# Substitutions in a minibinder against phosphoglycerate mutase

The target is phosphoglycerate mutase from an Acidobacteriota bacterium.

Target sequence: MIYLIRHGQTAGNAERVVQAPDTPLSAHGSRQAERLGARLADAGLTRIIASDYPRARQTAAALAPDRTVPLEVTPLLRERDLGQLRGRPYAEVEHQFYGPEHDPPGGETWDLFRERVAAAWAHIGASADAGSATVAVVTHGLVCRALAEFHLALEPGESAPAWFPNASVTHIDPTPPWTLRLAASVSHLADL

Starting binder: SEFFSEEEIEELKREFYEIVRMAKELGEFDDEMAEILDELEENPNNNYVMRKIRRLIFRMQLD

Modelled complex:
Amino acid sequence: MIYLIRHGQTAGNAERVVQAPDTPLSAHGSRQAERLGARLADAGLTRIIASDYPRARQTAAALAPDRTVPLEVTPLLRERDLGQLRGRPYAEVEHQFYGPEHDPPGGETWDLFRERVAAAWAHIGASADAGSATVAVVTHGLVCRALAEFHLALEPGESAPAWFPNASVTHIDPTPPWTLRLAASVSHLADL
Amino acid sequence: SEFFSEEEIEELKREFYEIVRMAKELGEFDDEMAEILDELEENPNNNYVMRKIRRLIFRMQLD
């Protein structure tokens, strides 16, 4: 099984600001990560692959509190690089993503971002398909969306998740065609 | 000036209702979502409402 995870909440998520790479989990985000760790405690994880950004690494650490599960960090799982838009409120920049401007200054175009996500998925797929691996993947919102759109198979009549909440868990078959079995579950986050 | 096809409108509505359901489960349902629900009920195919929904959906994924 592959477990796809969006990192826990940060102050940037809570305040709707485009985040710098070093933005850590909020206090709420840390509690979400603890709930996530409890949910996956019996999943039999054999490997964790995470974005190297602190918010993803902090979330991943909750999955293996005693270093019982190997953790790999990689820049391939980073959020789309929004370059000079970092630090700006979402409201100031979000309209640009649908207009003629698809190229944030100093960041990644959609095409470059999608190429990097494809490389990340190839690496994860090879790791999971290599045998009895149970893999947790800890990444970011736009990466989860890109995976669901371009790399995962849906069951007939199903649609891709509309939203991957912070600390949500998605279950994916560990072999091609990478069928999505449970989308963006938040049951571990209730009453938080 | 952007126009949405019937298929795009139905997909945006489905996505928005899914987000509302999950936001209520998480205790994150807010006044903006409530206002969009009211606008959608009055004008279920309005392009302006659809653009609001699309911006919300995208914003929920950022970072």

All structures and binding outcomes here come from computational prediction, and none has been measured experimentally.

## 1. A23V/F58W

With A23V/F58W, predicted binding is unchanged from the starting binder, which remains the template, the best design so far. In helix 1, valine turns a marginal contact with target W163 into a closer fit. In helix 3, tryptophan keeps target Y98, W110 and L142 but trades F97 for R145. The added bulk brings no net benefit.

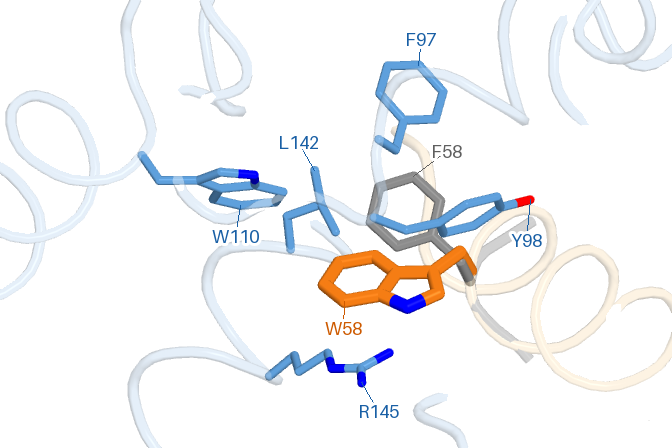
F58W among target F97, Y98, W110, L142 and R145, with the old side chain gray, the new one orange and target residues blue. Here and below, any dashes link polar atoms that lie close in one sampled model; some don't hold up in repeat predictions, and the text doesn't count them.

## 2. R59K

R59K leaves predicted binding unchanged and is not kept. Lysine, in helix 3, still lies against target Y90 and no longer leans on target R16. Its positive charge stays near that arginine, however, so any repulsion probably persists.

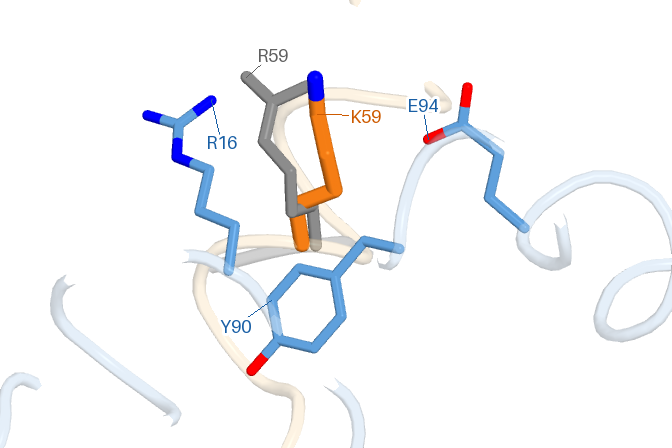
R59K with target R16, Y90 and E94.

## 3. D63L

Predicted binding is reduced by D63L, and the template stands. The binder's C-terminal aspartate forms a salt bridge with target R55 and a hydrogen bond to the backbone of target Q19. Leucine touches target V18 and Q19 but has no side-chain charge. Losing the salt bridge seems to cost more than is gained by removing a negative charge near target E79.

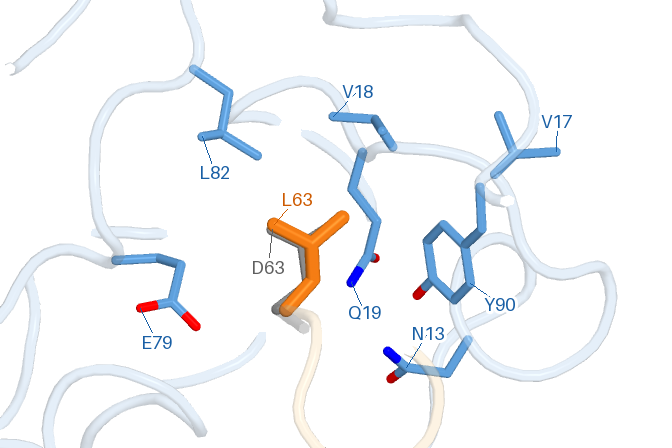
D63L with target N13, V18, Q19, E79 and their neighbours.

## 4. R54Y/R55S

The helix 3 pair R54Y/R55S reduces predicted binding and is dropped. Tyrosine reaches target F97 and the G99 backbone, but the main-chain hydrogen bond from position 54 to target Y98 disappears. Serine bonds to target E94, which binder R55 only grazed. Removing positive charge near that glutamate may hurt, though the two substitutions cannot be separated.

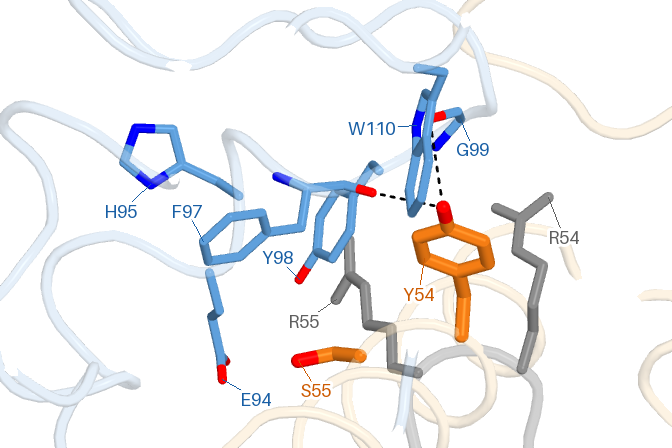
R54Y/R55S beside target E94, F97, Y98 and G99.

## 5. E25I/M60Y

For E25I/M60Y, predicted binding is reduced, so neither substitution is kept. Position 25, in helix 1, only skims the target near V186 before and after. In helix 3, tyrosine preserves methionine's contact with target W163 and the main-chain bonds to target R6 and W163. Neighbouring binder Q61 loses its hold on both, which might reflect crowding by the ring, but the contacts give no clear cause.

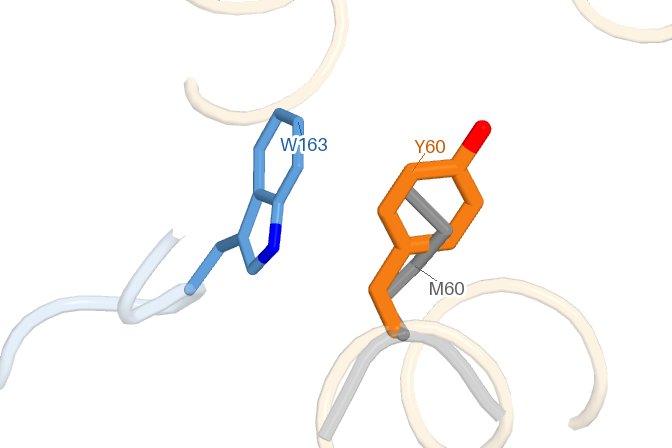
M60Y against target W163.

## 6. L26P

L26P greatly reduces predicted binding and is discarded. This helix 1 leucine covers a hydrophobic patch of target W163, P165, V186 and L189, whereas proline reaches only V186. Proline also lacks the amide hydrogen used in helical hydrogen bonding, so local distortion may compound the loss of nonpolar contact.

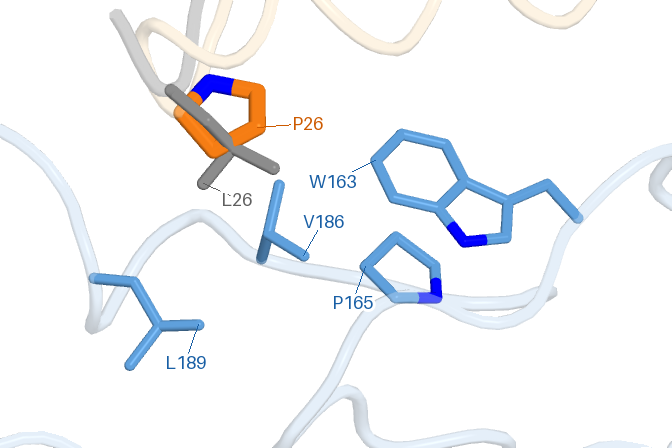
L26P with target W163, P165, V186 and L189.

## 7. E18M/M22Y

Predicted binding is reduced with E18M/M22Y, both in helix 1, and the template is retained. Methionine at 18 touches target P161 and A162 but gives up glutamate's hydrogen bond to the A162 backbone. Tyrosine at 22 keeps target W163 and P165, adds A184 and V186, and bonds to the A183 and A184 backbone. The lost bond or an awkward fit of the ring could be responsible; the wider footprint does not help overall.

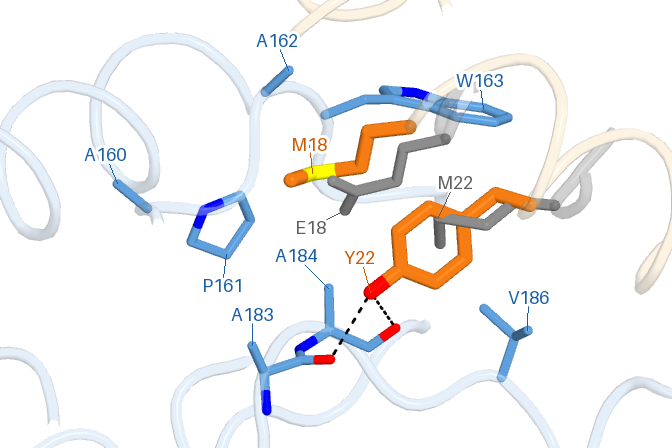
E18M/M22Y along target P161, A162, W163, A183, A184 and V186.

## 8. I19V/R59L

I19V/R59L improves predicted binding and becomes the template. Valine, in helix 1, keeps target W163 and lets go of A162. Leucine at 59 removes the positive charge beside target R16 and settles against target Y90 and F97. Binder Q61 and D63 also gain hydrogen bonds to the target G141 backbone, while some bonds elsewhere lapse.

Replacing repulsion with nonpolar contact is a plausible explanation, and fits the lack of effect from lysine. Neither substitution is tested alone, though, so the credit belongs to the pair.

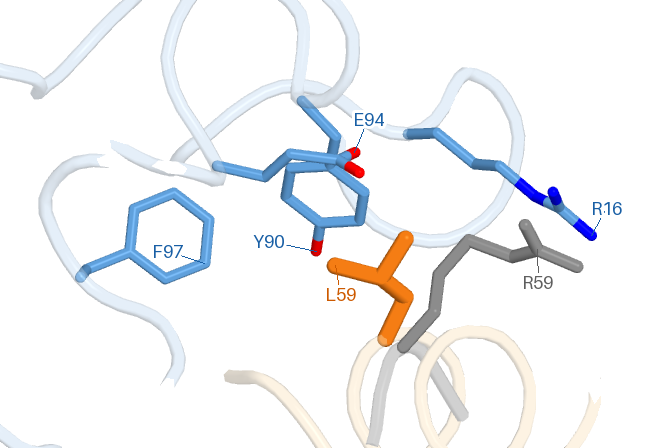
R59L with target R16, Y90, E94 and F97.

## 9. Q61N

Predicted binding is improved by Q61N, which is carried forward into the template. Asparagine, at the end of helix 3, keeps the amide group on a side chain one carbon shorter. Contact with target W163 and hydrogen bonds to the L142 and F164 backbone remain. The residue gives up bonds to target R6 and G141, but now bonds to the A162 backbone and nestles against G141 and R145. The shorter reach appears to suit this pocket lined with backbone groups.

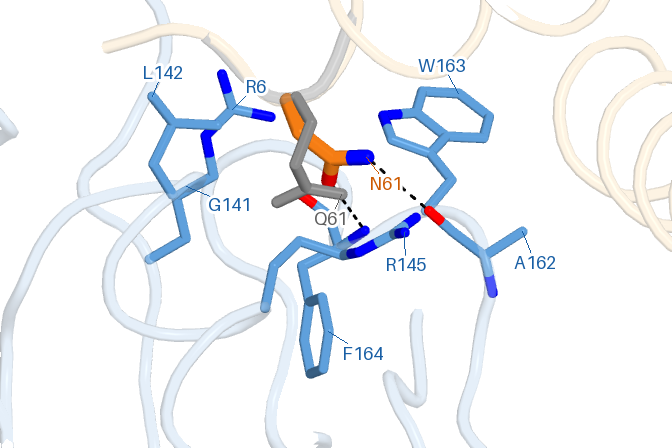
Q61N among target G141, L142, R145, A162, W163 and F164.

## 10. F58H/M60H

F58H/M60H leaves predicted binding unchanged and is not adopted. Histidine at 58 retains target F97, W110 and L142 but loses Y98. At 60 it stays against target W163, and the main chain regains a bond to that residue. Flat, more polar rings seem tolerable at these sites, although opposing effects could be cancelling.

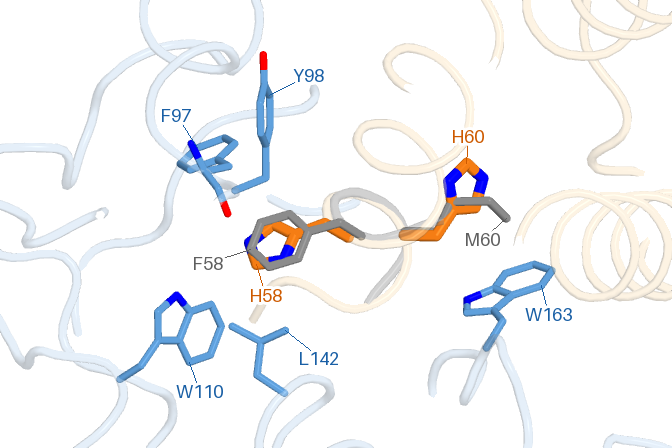
F58H/M60H with target F97, Y98, W110, L142 and W163.

## 11. D63I

D63I reduces predicted binding, so aspartate stays. Isoleucine lies against target N13 and Y90, and of the terminal residue's polar links only the main-chain bond to target R6 survives. The salt bridge to target R55 and the bonds to H7, Q19, E79 and G141 all go. As with leucine, a hydrocarbon appears poorly matched to this polar site.

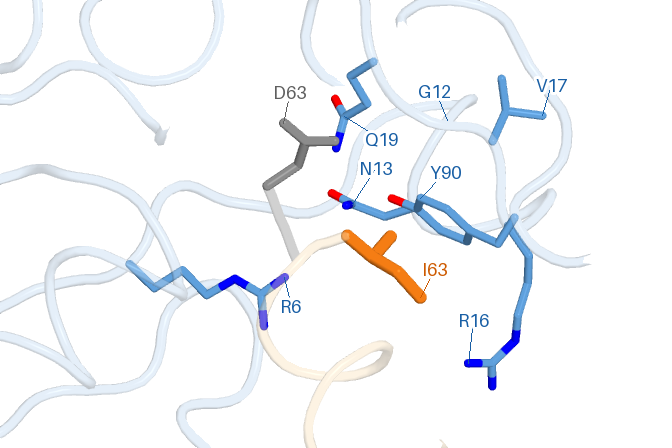
D63I with target R6, N13, Q19 and Y90.

## 12. D30T

Predicted binding is unchanged by D30T, and the template holds. This loop aspartate pairs with target R16 in the starting binder but has no persistent target contact in the current template. Threonine has none either, which probably explains why the charge is dispensable.

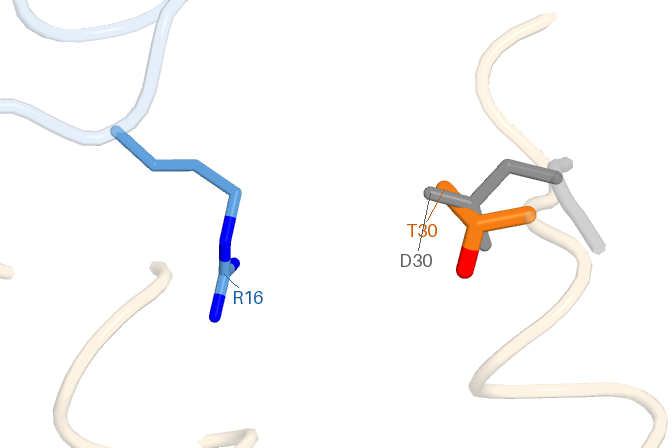
D30T near target R16.

## 13. R55H/N61I

With R55H/N61I, predicted binding is sharply reduced, and both are set aside. In the template, binder R55 forms a salt bridge with target E94 and rests against Y98; histidine offers a hydrogen bond to E94 and loses Y98. Isoleucine at 61 touches target L142 and R145, but the bonds to the L142, A162 and F164 backbone vanish. Binder F58 and L59 also lose aromatic partners. A branched, nonpolar residue in the amide's pocket is a likely culprit, though the weakened charge pairing may contribute.

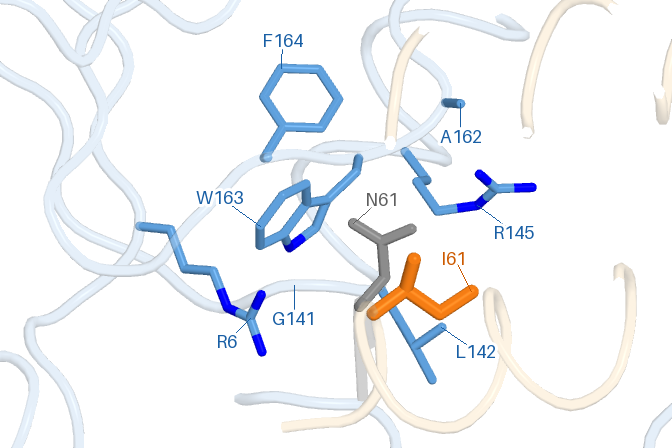
N61I among target G141, L142, R145, A162, W163 and F164.

## 14. M60Q

M60Q leaves predicted binding unchanged, and methionine is retained. Glutamine still rests on target W163 and keeps the main-chain bond to target R6, while adding one to W163. The hydrogen bonds at this position come from the backbone, which may be why a polar side chain of similar length serves equally well.

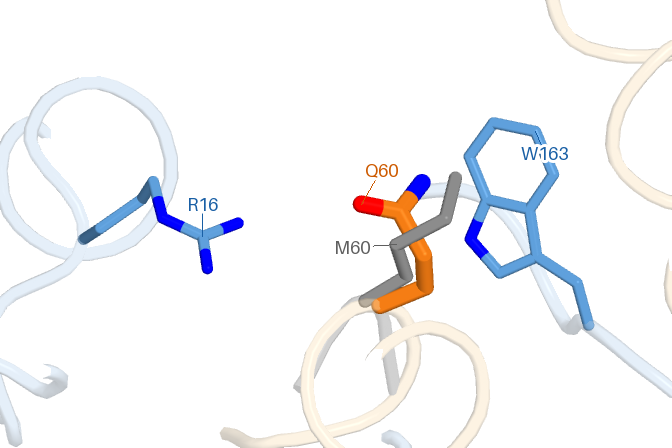
M60Q with target R16 and W163.

## 15. D63Y

Predicted binding is reduced by D63Y, which is not kept. The ring lies against target R16 and Y90, and the main chain bonds to target R6 and N13. The salt bridge with target R55 is lost, along with the links to H7, Q19, E79 and G141. Tyrosine is probably too large, as well as uncharged, to stand in for aspartate.

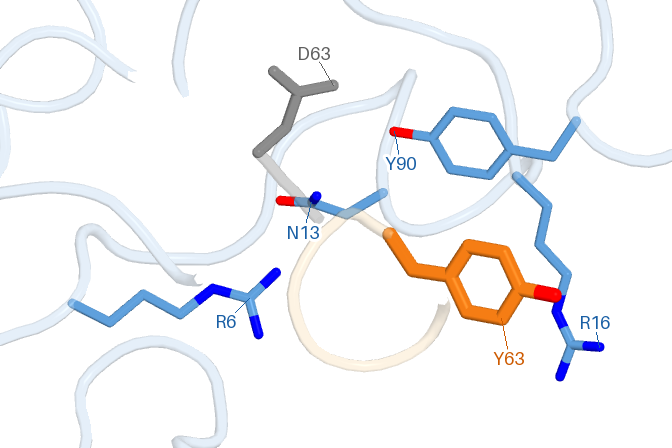
D63Y with target R6, N13, R16 and Y90, the old binder laid onto the new pose.

## 16. M60K/D63Y

M60K/D63Y also reduces predicted binding and leaves the template in place. Lysine maintains the contact with target W163, while tyrosine again sits by target R16 and Y90, without the aspartate's salt bridge. D63Y alone already lowers the prediction, so it could account for this result, and lysine does not rescue it.

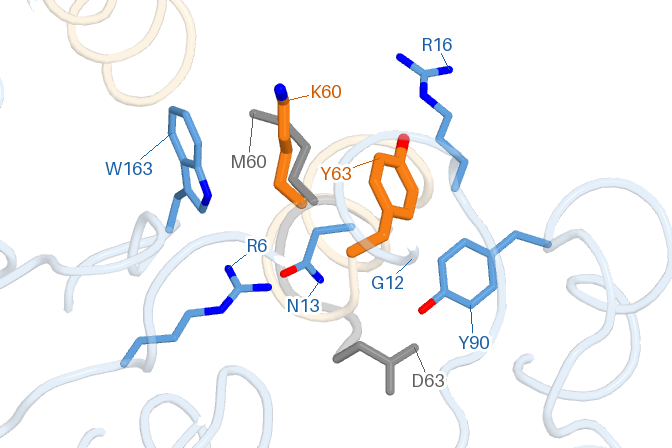
M60K/D63Y with target R6, N13, R16, Y90 and W163, the old binder laid onto the new pose.

## 17. M60L/N61R

For M60L/N61R, predicted binding is reduced, and the pair is dropped. Leucine preserves the contacts of position 60. Arginine at 61 keeps the bonds to the target L142 and A162 backbone but loses G141, W163 and F164, and brings a positive charge next to target R145. Excess length and repulsion probably outweigh a new salt bridge between binder E15 and that same arginine, although leucine's share is not isolated.

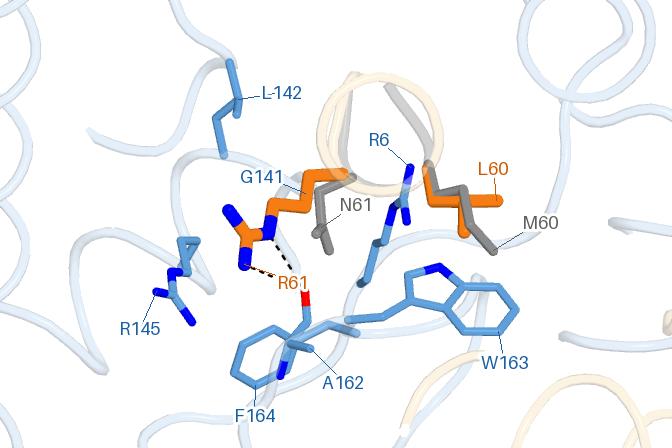
M60L/N61R with target G141, L142, R145, A162, W163 and F164.

## 18. E25N

E25N leaves predicted binding unchanged and is not carried forward. Glutamate only brushes target V186, and asparagine makes no lasting contact. This peripheral position apparently needs no negative charge.

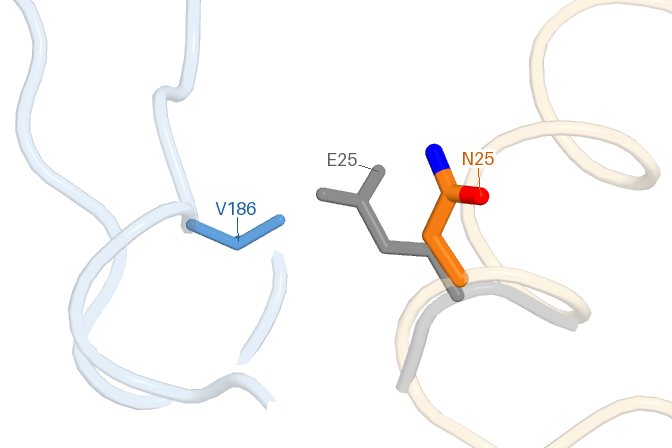
E25N near target V186.

## The best design

The best design carries I19V/R59L/Q61N. Its predicted binding is greatly improved over the starting binder, and its interface is modelled with confidence.

Final binder: SEFFSEEEIEELKREFYEVVRMAKELGEFDDEMAEILDELEENPNNNYVMRKIRRLIFLMNLD

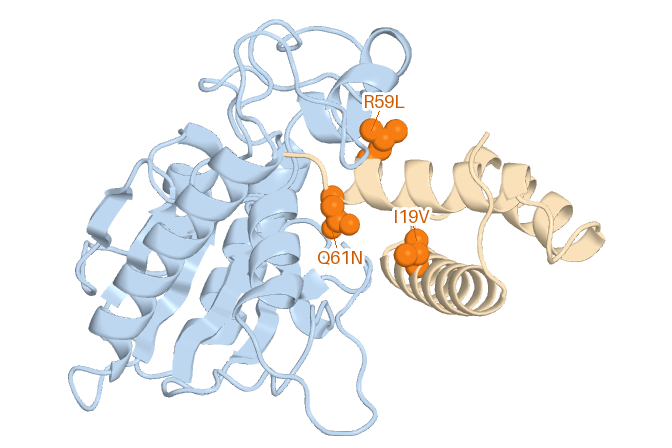
The final complex, with the target pale blue, the binder pale orange and side chains that differ from the start as orange spheres.

## What the target wants from a binder

The predictions favor small polar side chains at the binder's C-terminal end. Asparagine at 61 bonds to the target A162 and F164 backbone and does better than glutamine. Aspartate at 63 pairs with target R55 within a network involving R6, H7, Q19, E79 and G141, and every uncharged replacement tried reduces predicted binding.

Around these anchors, the models favor nonpolar contact. Binder V19, M22, A23 and L26 cover target W163, with L26 extending to P165, V186 and L189. Binder F58, L59 and L62 meet the surface formed by target Y90, F97, Y98, W110 and L142. At the edges, binder R55 and E32 pair with target E94 and R16. Positions 25, 30 and 60 accept the polar replacements tested singly, without gain.

The predictions argue against proline at 26 and hydrophobic or aromatic residues at 63. Less directly, because the evidence comes from paired substitutions, they disfavor isoleucine or arginine at 61, the loss of arginine at 55, and a positive charge at 59 beside target R16.